Minibinder design against a NifU N-terminal domain protein

The target was the NIF system FeS cluster assembly NifU N-terminal domain-containing protein from Mycoplasmatota.

Target sequence: MSYSFQEKREIIMHNYLNPSFKSAVTNKKIESFSNSCGDYLEAEYSIENGVIKNLHFNGNGCAYFMSSSNLLCKYLNDKSINESLYFIDLFEKDIKNQLLSDDDKKMLGELLVFDNVNQHANRLDCIQMLSKPLKENLKNEQ

Starting minibinder: NNERRREEARRELEDFLRRLKEFLRRLDEEDEQGVDDDELLDQFDEFMREYEELIERALEVLGLDMDFQEFVRIYSQ

Predicted complex (target, then binder):
Amino acid sequence: MSYSFQEKREIIMHNYLNPSFKSAVTNKKIESFSNSCGDYLEAEYSIENGVIKNLHFNGNGCAYFMSSSNLLCKYLNDKSINESLYFIDLFEKDIKNQLLSDDDKKMLGELLVFDNVNQHANRLDCIQMLSKPLKENLKNEQ
Amino acid sequence: NNERRREEARRELEDFLRRLKEFLRRLDEEDEQGVDDDELLDQFDEFMREYEELIERALEVLGLDMDFQEFVRIYSQ
Repeated sequence: MSYSFQEKREIIMHNYLNPSFKSAVTNKKIESFSNSCGDYLEAEYSIENGVIKNLHFNGNGCAYFMSSSNLLCKYLNDKSINESLYFIDLFEKDIKNQLLSDDDKKMLGELLVFDNVNQHANRLDCIQMLSKPLKENLKNEQ
Repeated sequence: NNERRREEARRELEDFLRRLKEFLRRLDEEDEQGVDDDELLDQFDEFMREYEELIERALEVLGLDMDFQEFVRIYSQ
């Protein structure tokens, strides 16, 4: 399963222009910088009965940063800690061009638009601005 | 002078929207010619970053309470 360029552009543009999970952060559980892009991220969430709730972010940055952060929130809200860690591991494998099963690709959904970013180290940092620190936090929640 | 600067700001917004439309058409043409997707996406991101500051300054001059992303969303239909 892969997206055409036009589909990738539409997905990225939509999530860049309509970041529905971008909102004010009052208790920063996550704060990230990218020196490569000049991006800034802050994020928060709660854990209720082992499930991620109200994951959202704020910040400034490029289209890669904005769209990946918004999509990650879309896919991880209401997931368990273990499901979220598995999802993030799949995302990391995919952007590093490791082979995934068709079922794992279906799980990643729209995040597959970032498949070829590995060739650009700057962009790799931008699309992992939220996933990396979230993964670390969730490991500590276990 | 203030009216002149406001007229310049309006033209900058209109010029940007025309350039955006032309740019997106060019990306489609390059896609048809076989240019790699990641290269096309980089061009898209670079284009948006190039204009963000210019457009936000123009919006401030016009007293419009919106940022670059909101402007593009509303007016690039």

All structures here were computed, so every effect on binding is a prediction and not a measurement.

The first design made the swap F44M in binder helix 2, where Phe44 lay against target Met13. Predicted affinity rose sharply, and this design became the incumbent. Met44 reached target Arg9 and Ile12 as well as Met13, while binder Met48 gained contact with target Met13 and binder Gln69 with target Leu17. The flexible chain probably fitted this patch better than a rigid ring.

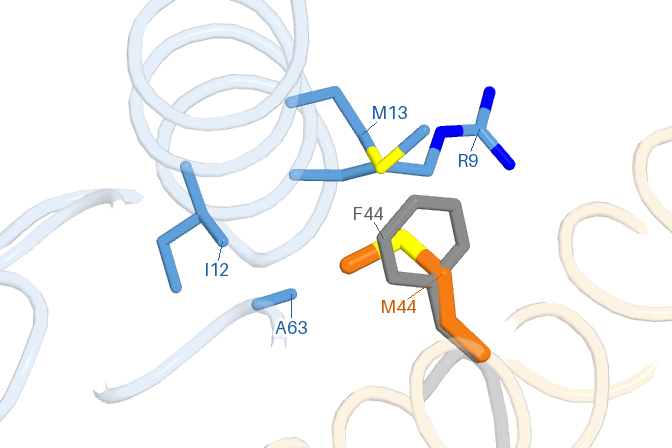
F44M is shown near target Arg9, Ile12 and Met13, with the old side chain gray, the new one orange and target residues blue. Only one of the repeated predictions is pictured each time, with dashes for its possible hydrogen bonds; the text follows the consensus of the predictions, so the two can differ.

Next, D28L replaced a helix 1 aspartate that formed a salt bridge with target Arg9. The modelled interface deteriorated badly. Leu28 only grazed target Gln6 and Arg9, and binder Leu24 and Met44 lost packing against target Arg9 and Ile12, respectively. The charge pair may have held the arginine in place for its neighbors.

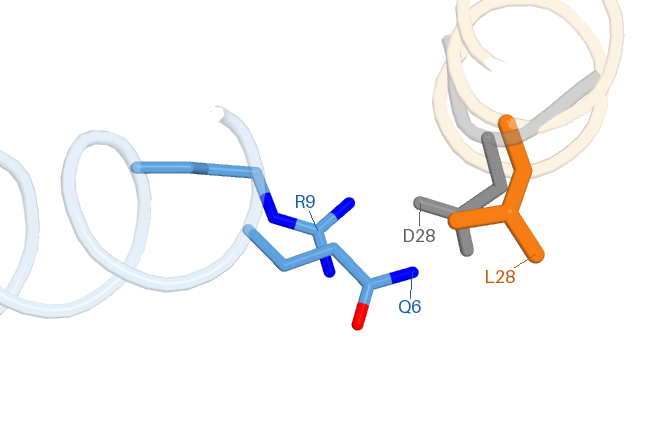
D28L is shown beside target Gln6 and Arg9.

In helix 2, M48R changed a methionine that rested on target Met13 and Tyr16. The swap was predicted to weaken binding greatly. The binder could not be placed reliably, so contacts offered no explanation, though burying a charge against these largely nonpolar side chains would plausibly be costly.

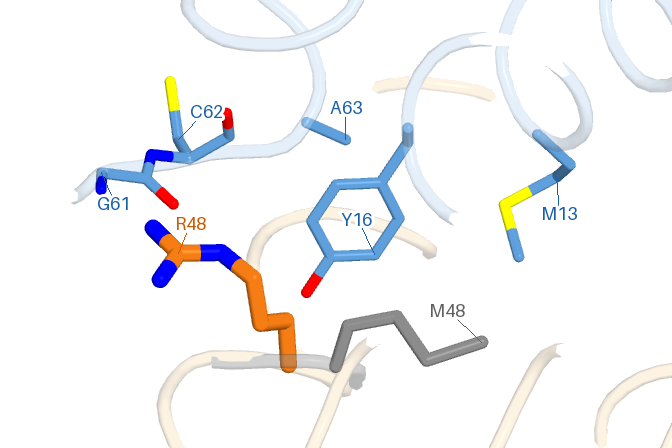
M48R is overlaid on the earlier design's pose, near target Met13 and Tyr16.

R73Y altered helix 3, where Arg73 touched target Leu17 and Asn18 and hydrogen-bonded to the Leu17 backbone. The modelled interface improved, and the swap joined F44M in the incumbent. Tyr73 still lay against both residues but hydrogen-bonded to Asn18 instead. A ring with a polar tip seemed to suit this pairing of a nonpolar side chain and an amide.

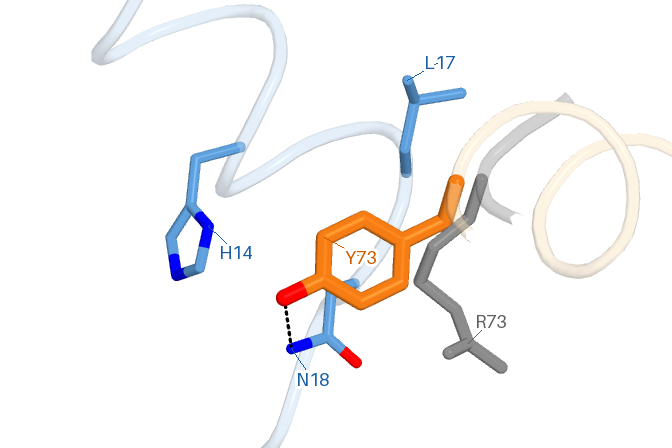
R73Y is shown with target His14, Leu17 and Asn18.

D38N removed the charge from a helix 2 residue that touched and hydrogen-bonded to target His120. Predicted affinity was about the same, and the incumbent stayed. Asn38 remained against His120 but bonded to the backbone of target Asn116, apparently an even trade.

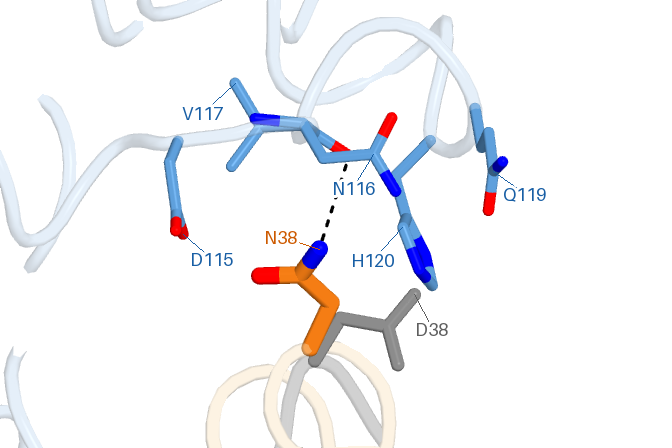
D38N is shown near target Asn116 and His120.

M44F restored the original phenylalanine in place of Met44, which in this incumbent contacted target Arg9 and Met13. Predicted affinity fell steeply. The ring touched target Met13 and Tyr16 but not Arg9, and binder Met48 lost its contact with Met13, although binder Leu24 gained one. This supported the idea that methionine let positions 44 and 48 settle onto the target together.

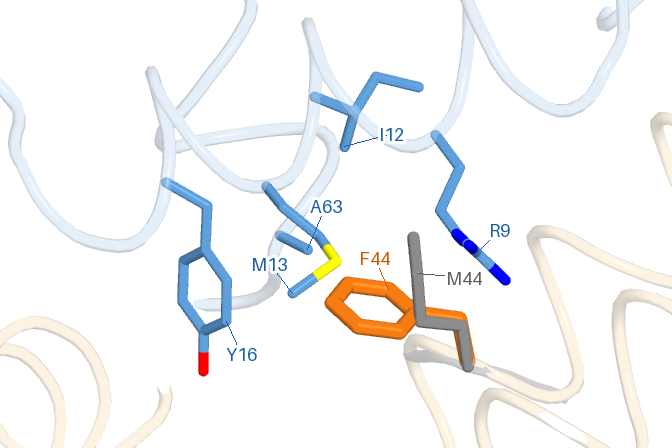
M44F is shown among target Arg9, Ile12, Met13 and Tyr16.

Y73M exchanged the binder tyrosine that lay on target Leu17 and Asn18 and hydrogen-bonded to the latter. This was predicted to weaken binding. Met73 preserved the packing without the hydrogen bond, suggesting that nonpolar contact alone did not match what tyrosine supplied.

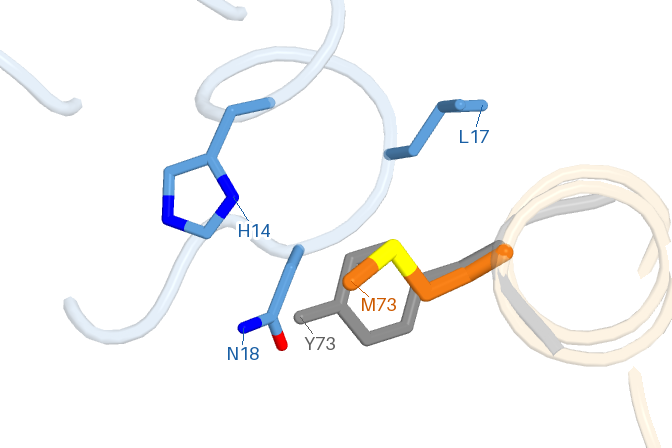
Y73M is shown next to target Leu17 and Asn18.

E52W put tryptophan in helix 2 at a glutamate with no persistent target contact. The modelled interface deteriorated markedly. Trp52 merely brushed target Tyr16, and binder Gln69 stopped packing against that residue, while binder Leu41 gained contact with target Tyr64. The bulky ring may have disturbed the arrangement around Tyr16 while adding little of its own.

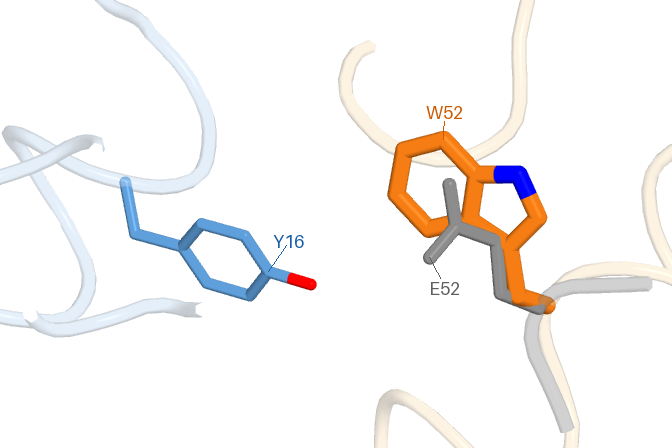
E52W is shown with target Tyr16.

The next design carried L27Y, at a helix 1 leucine that sat against target Phe5. Predicted affinity dropped far below the incumbent's. No dependable pose emerged, leaving it a conjecture that the space beside Phe5 was too tight for a larger, more polar side chain.

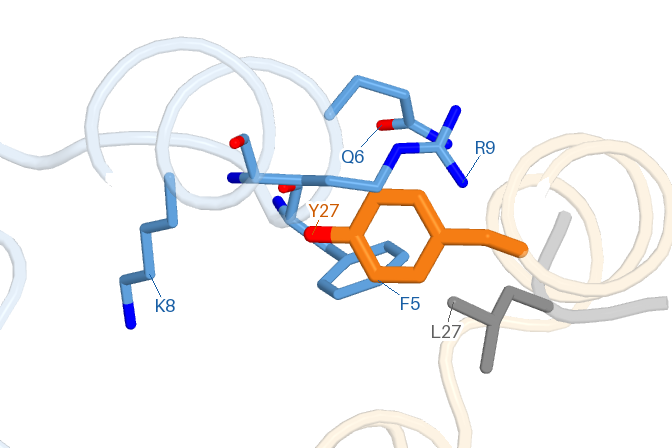
L27Y is superimposed on the earlier design's pose, near target Phe5 and Arg9.

Y73A cut back the binder tyrosine contacting target Leu17 and Asn18 to a methyl group. The modelled interface deteriorated. Ala73 touched only Leu17, and binder Gln69 lost its own contact with that leucine. New packing between binder Arg49 and target Cys62 apparently did not make up for the looser fit of helix 3.

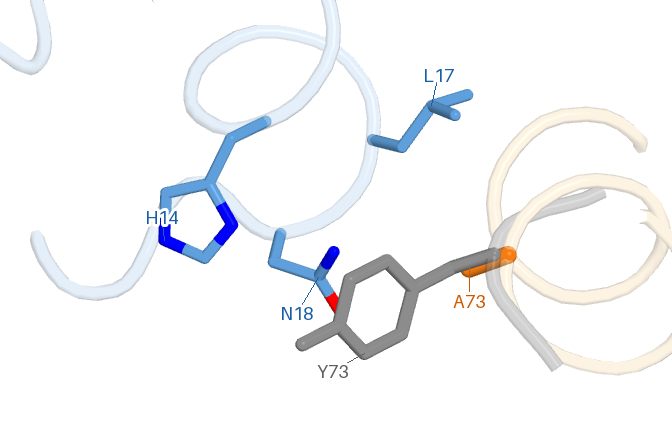
Y73A is shown alongside target His14, Leu17 and Asn18.

D28W placed a large aromatic residue at the binder aspartate paired with target Arg9. It was predicted to weaken binding severely. The complex was too uncertain for contacts to be read, but leucine and tryptophan both removed the negative charge, making the lost salt bridge a likely common cause.

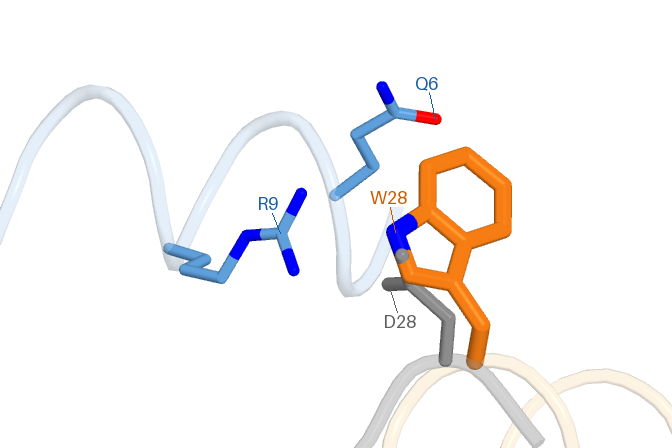
D28W is shown near target Gln6 and Arg9.

In helix 3, F68Q replaced a phenylalanine that only skimmed target Tyr16. Predicted affinity fell a long way. Gln68 made no lasting target contact, and backbone hydrogen bonds vanished between binder Leu24 and target Arg9 and between binder Gln69 and target Tyr16. Such scattered losses suggested that Phe68 helped hold the binder's helices in position.

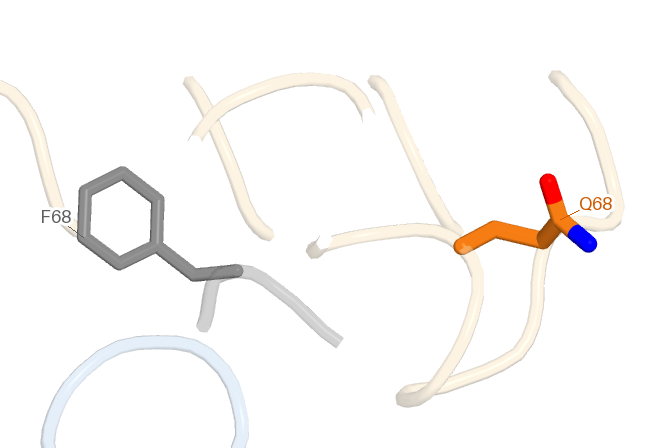
F68Q is shown with the old binder laid onto the new pose and no target residue close enough to draw.

L24H changed a helix 1 leucine that lay against target Arg9 and hydrogen-bonded to it through the binder backbone. The swap was predicted to strengthen binding and was carried forward with F44M and R73Y. His24 kept these interactions and added a side-chain hydrogen bond to Arg9. Binder Arg49 also left the like charge of target Arg123, settling against target Gly61 and Cys62 and bonding to the Gly61 backbone. Either the local bond or this distant rearrangement could have contributed.

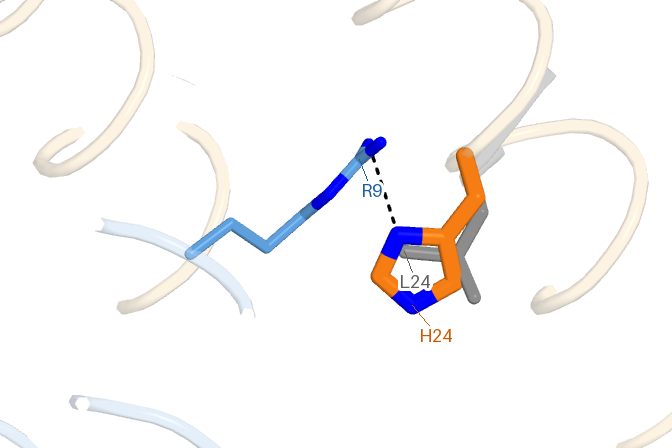
L24H is shown beside target Arg9.

Y73Q substituted an amide for the binder ring that spanned target Leu17 and Asn18. Predicted affinity fell. Although able to form hydrogen bonds, Gln73 made none to Asn18 and touched only Leu17, from which binder Gln69 lost contact. Tyrosine's reach and rigidity probably mattered along with its polarity.

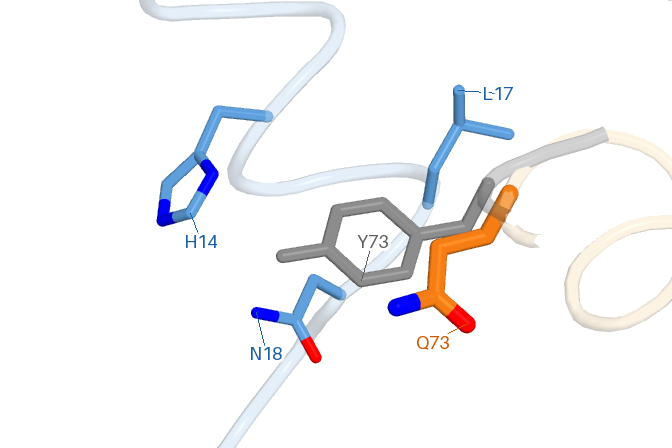
Y73Q is shown with target Leu17 and Asn18.

D37A shortened a helix 2 aspartate that touched target Phe5 and Lys8 and formed a salt bridge with the lysine. Predicted binding was essentially unchanged, and the swap was not kept. Ala37 retained the Phe5 contact, while binder Asp38 took up a salt bridge with Lys8, which likely compensated.

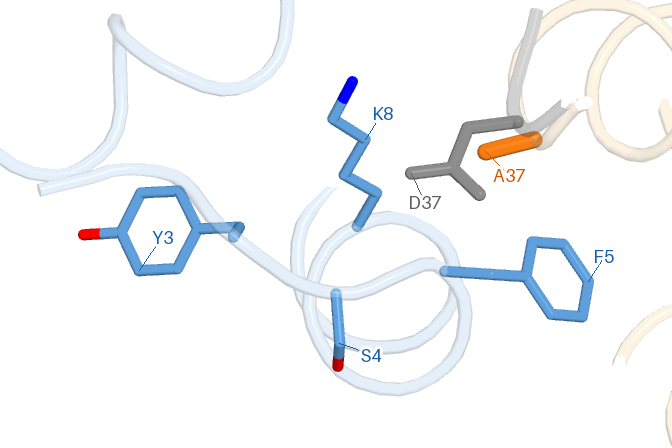
D37A is shown near target Phe5 and Lys8.

In helix 1, D31T replaced another aspartate lying against target Phe5. The modelled interface deteriorated. Thr31 hardly reached the ring, and binder Arg49 lost its hydrogen bond and packing with target Gly61. Threonine branches close to the backbone and may have fitted this helical site less well.

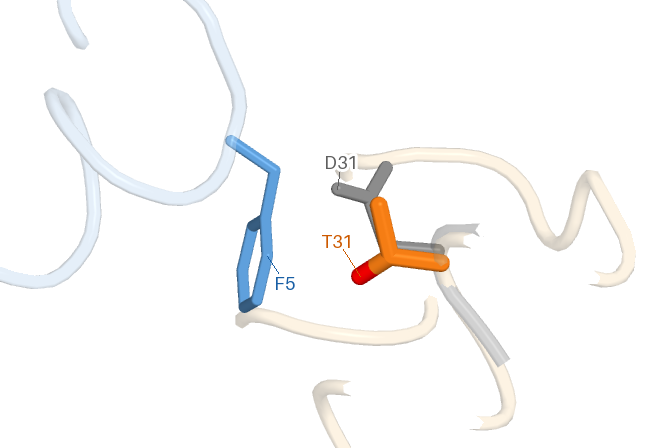
D31T is shown next to target Phe5.

L41F enlarged the helix 2 leucine nestled among target Phe5, Lys8 and Ile12. This was predicted to weaken binding substantially. Phe41 additionally reached target Arg9 and Tyr64, but binder Asp42 lost its hydrogen bonding to Tyr64 and binder Met44 lost contact with target Ile12. The ring seemed to gain its contacts by crowding out those of its neighbors.

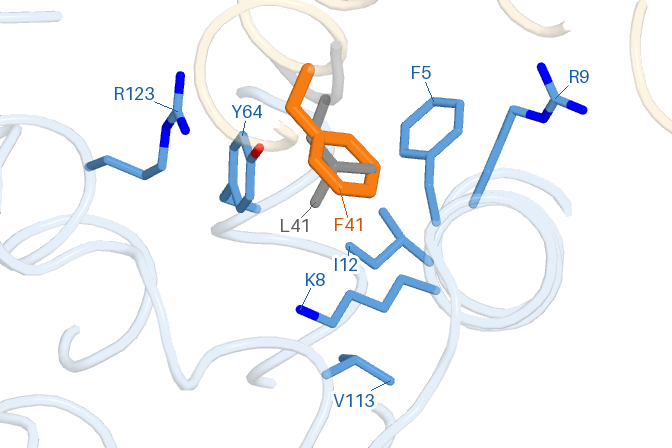
L41F is shown among target Phe5, Lys8, Arg9, Ile12 and Tyr64.

L41I exchanged the same leucine, on target Phe5, Lys8 and Ile12, for its isomer. Predicted affinity held roughly level, and the incumbent kept leucine. Ile41 maintained those contacts and added target Tyr64 without disrupting binder Asp42, suggesting that size mattered more here than branching.

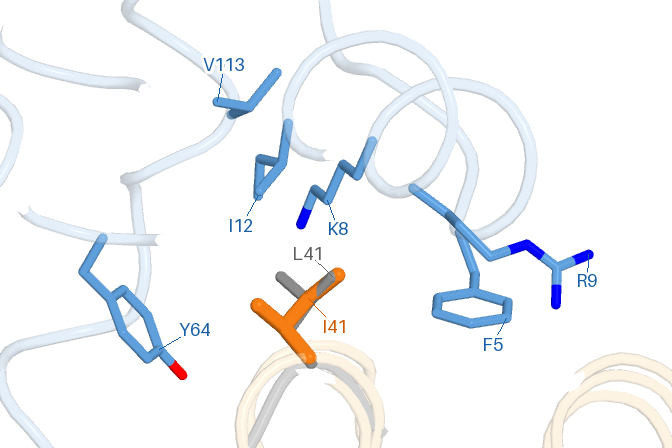
L41I is shown with target Phe5, Lys8, Ile12 and Tyr64.

D45N neutralized a helix 2 aspartate that rested on target Tyr64 and hydrogen-bonded to the backbone of target Ala63. The modelled interface was about as good as before, and the swap was not adopted. Asn45 preserved both interactions and also touched target Cys62, so the charge appeared dispensable.

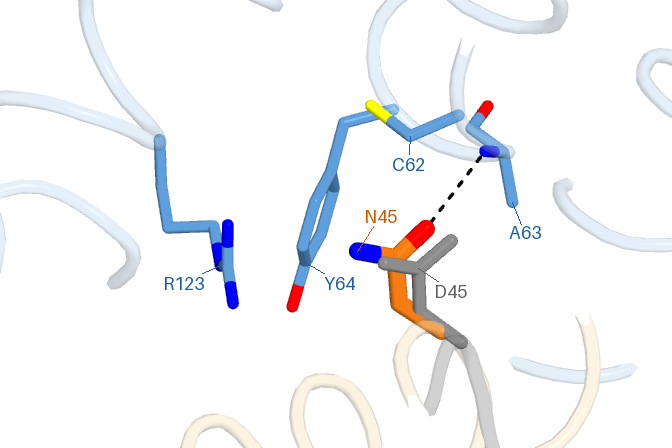
D45N is shown near target Cys62, Ala63 and Tyr64.

The best design overall combined L24H, F44M and R73Y. Its interface was modelled with confidence, and its predicted binding was far stronger than that of the starting design.

Final minibinder: NNERRREEARRELEDFLRRLKEFHRRLDEEDEQGVDDDELLDQMDEFMREYEELIERALEVLGLDMDFQEFVYIYSQ

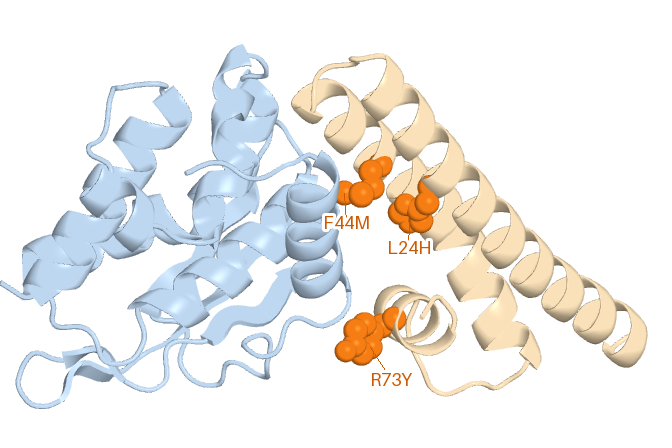
The final complex is shown with the target pale blue, the binder pale orange and the side chains changed by L24H, F44M and R73Y as orange spheres.

The predictions favored a binder that surrounded target Arg9 with an acid at position 28, a hydrogen-bonding histidine at 24 and a flexible methionine at 44. The target's nonpolar stretch of Phe5, Ile12, Met13 and Tyr16 was best covered by medium-sized hydrophobic residues: binder Leu27, leucine or isoleucine at 41, Met44 and Met48. Tyrosine was preferred at binder position 73, where it lay on target Leu17 and bonded to target Asn18. Binder Asp31 was preferred to threonine, and Phe68 was worth keeping, probably as internal support. Binder Asp42, Asp45 and Arg49 supplied hydrogen bonds to target Tyr64, Ala63 and Gly61, respectively, while the charges at binder positions 37, 38 and 45 could each be removed singly with little predicted effect. The models disfavored the aromatic swaps tried at 27, 41, 44 and 52, arginine at 48, and hydrophobic replacements for the acid at 28.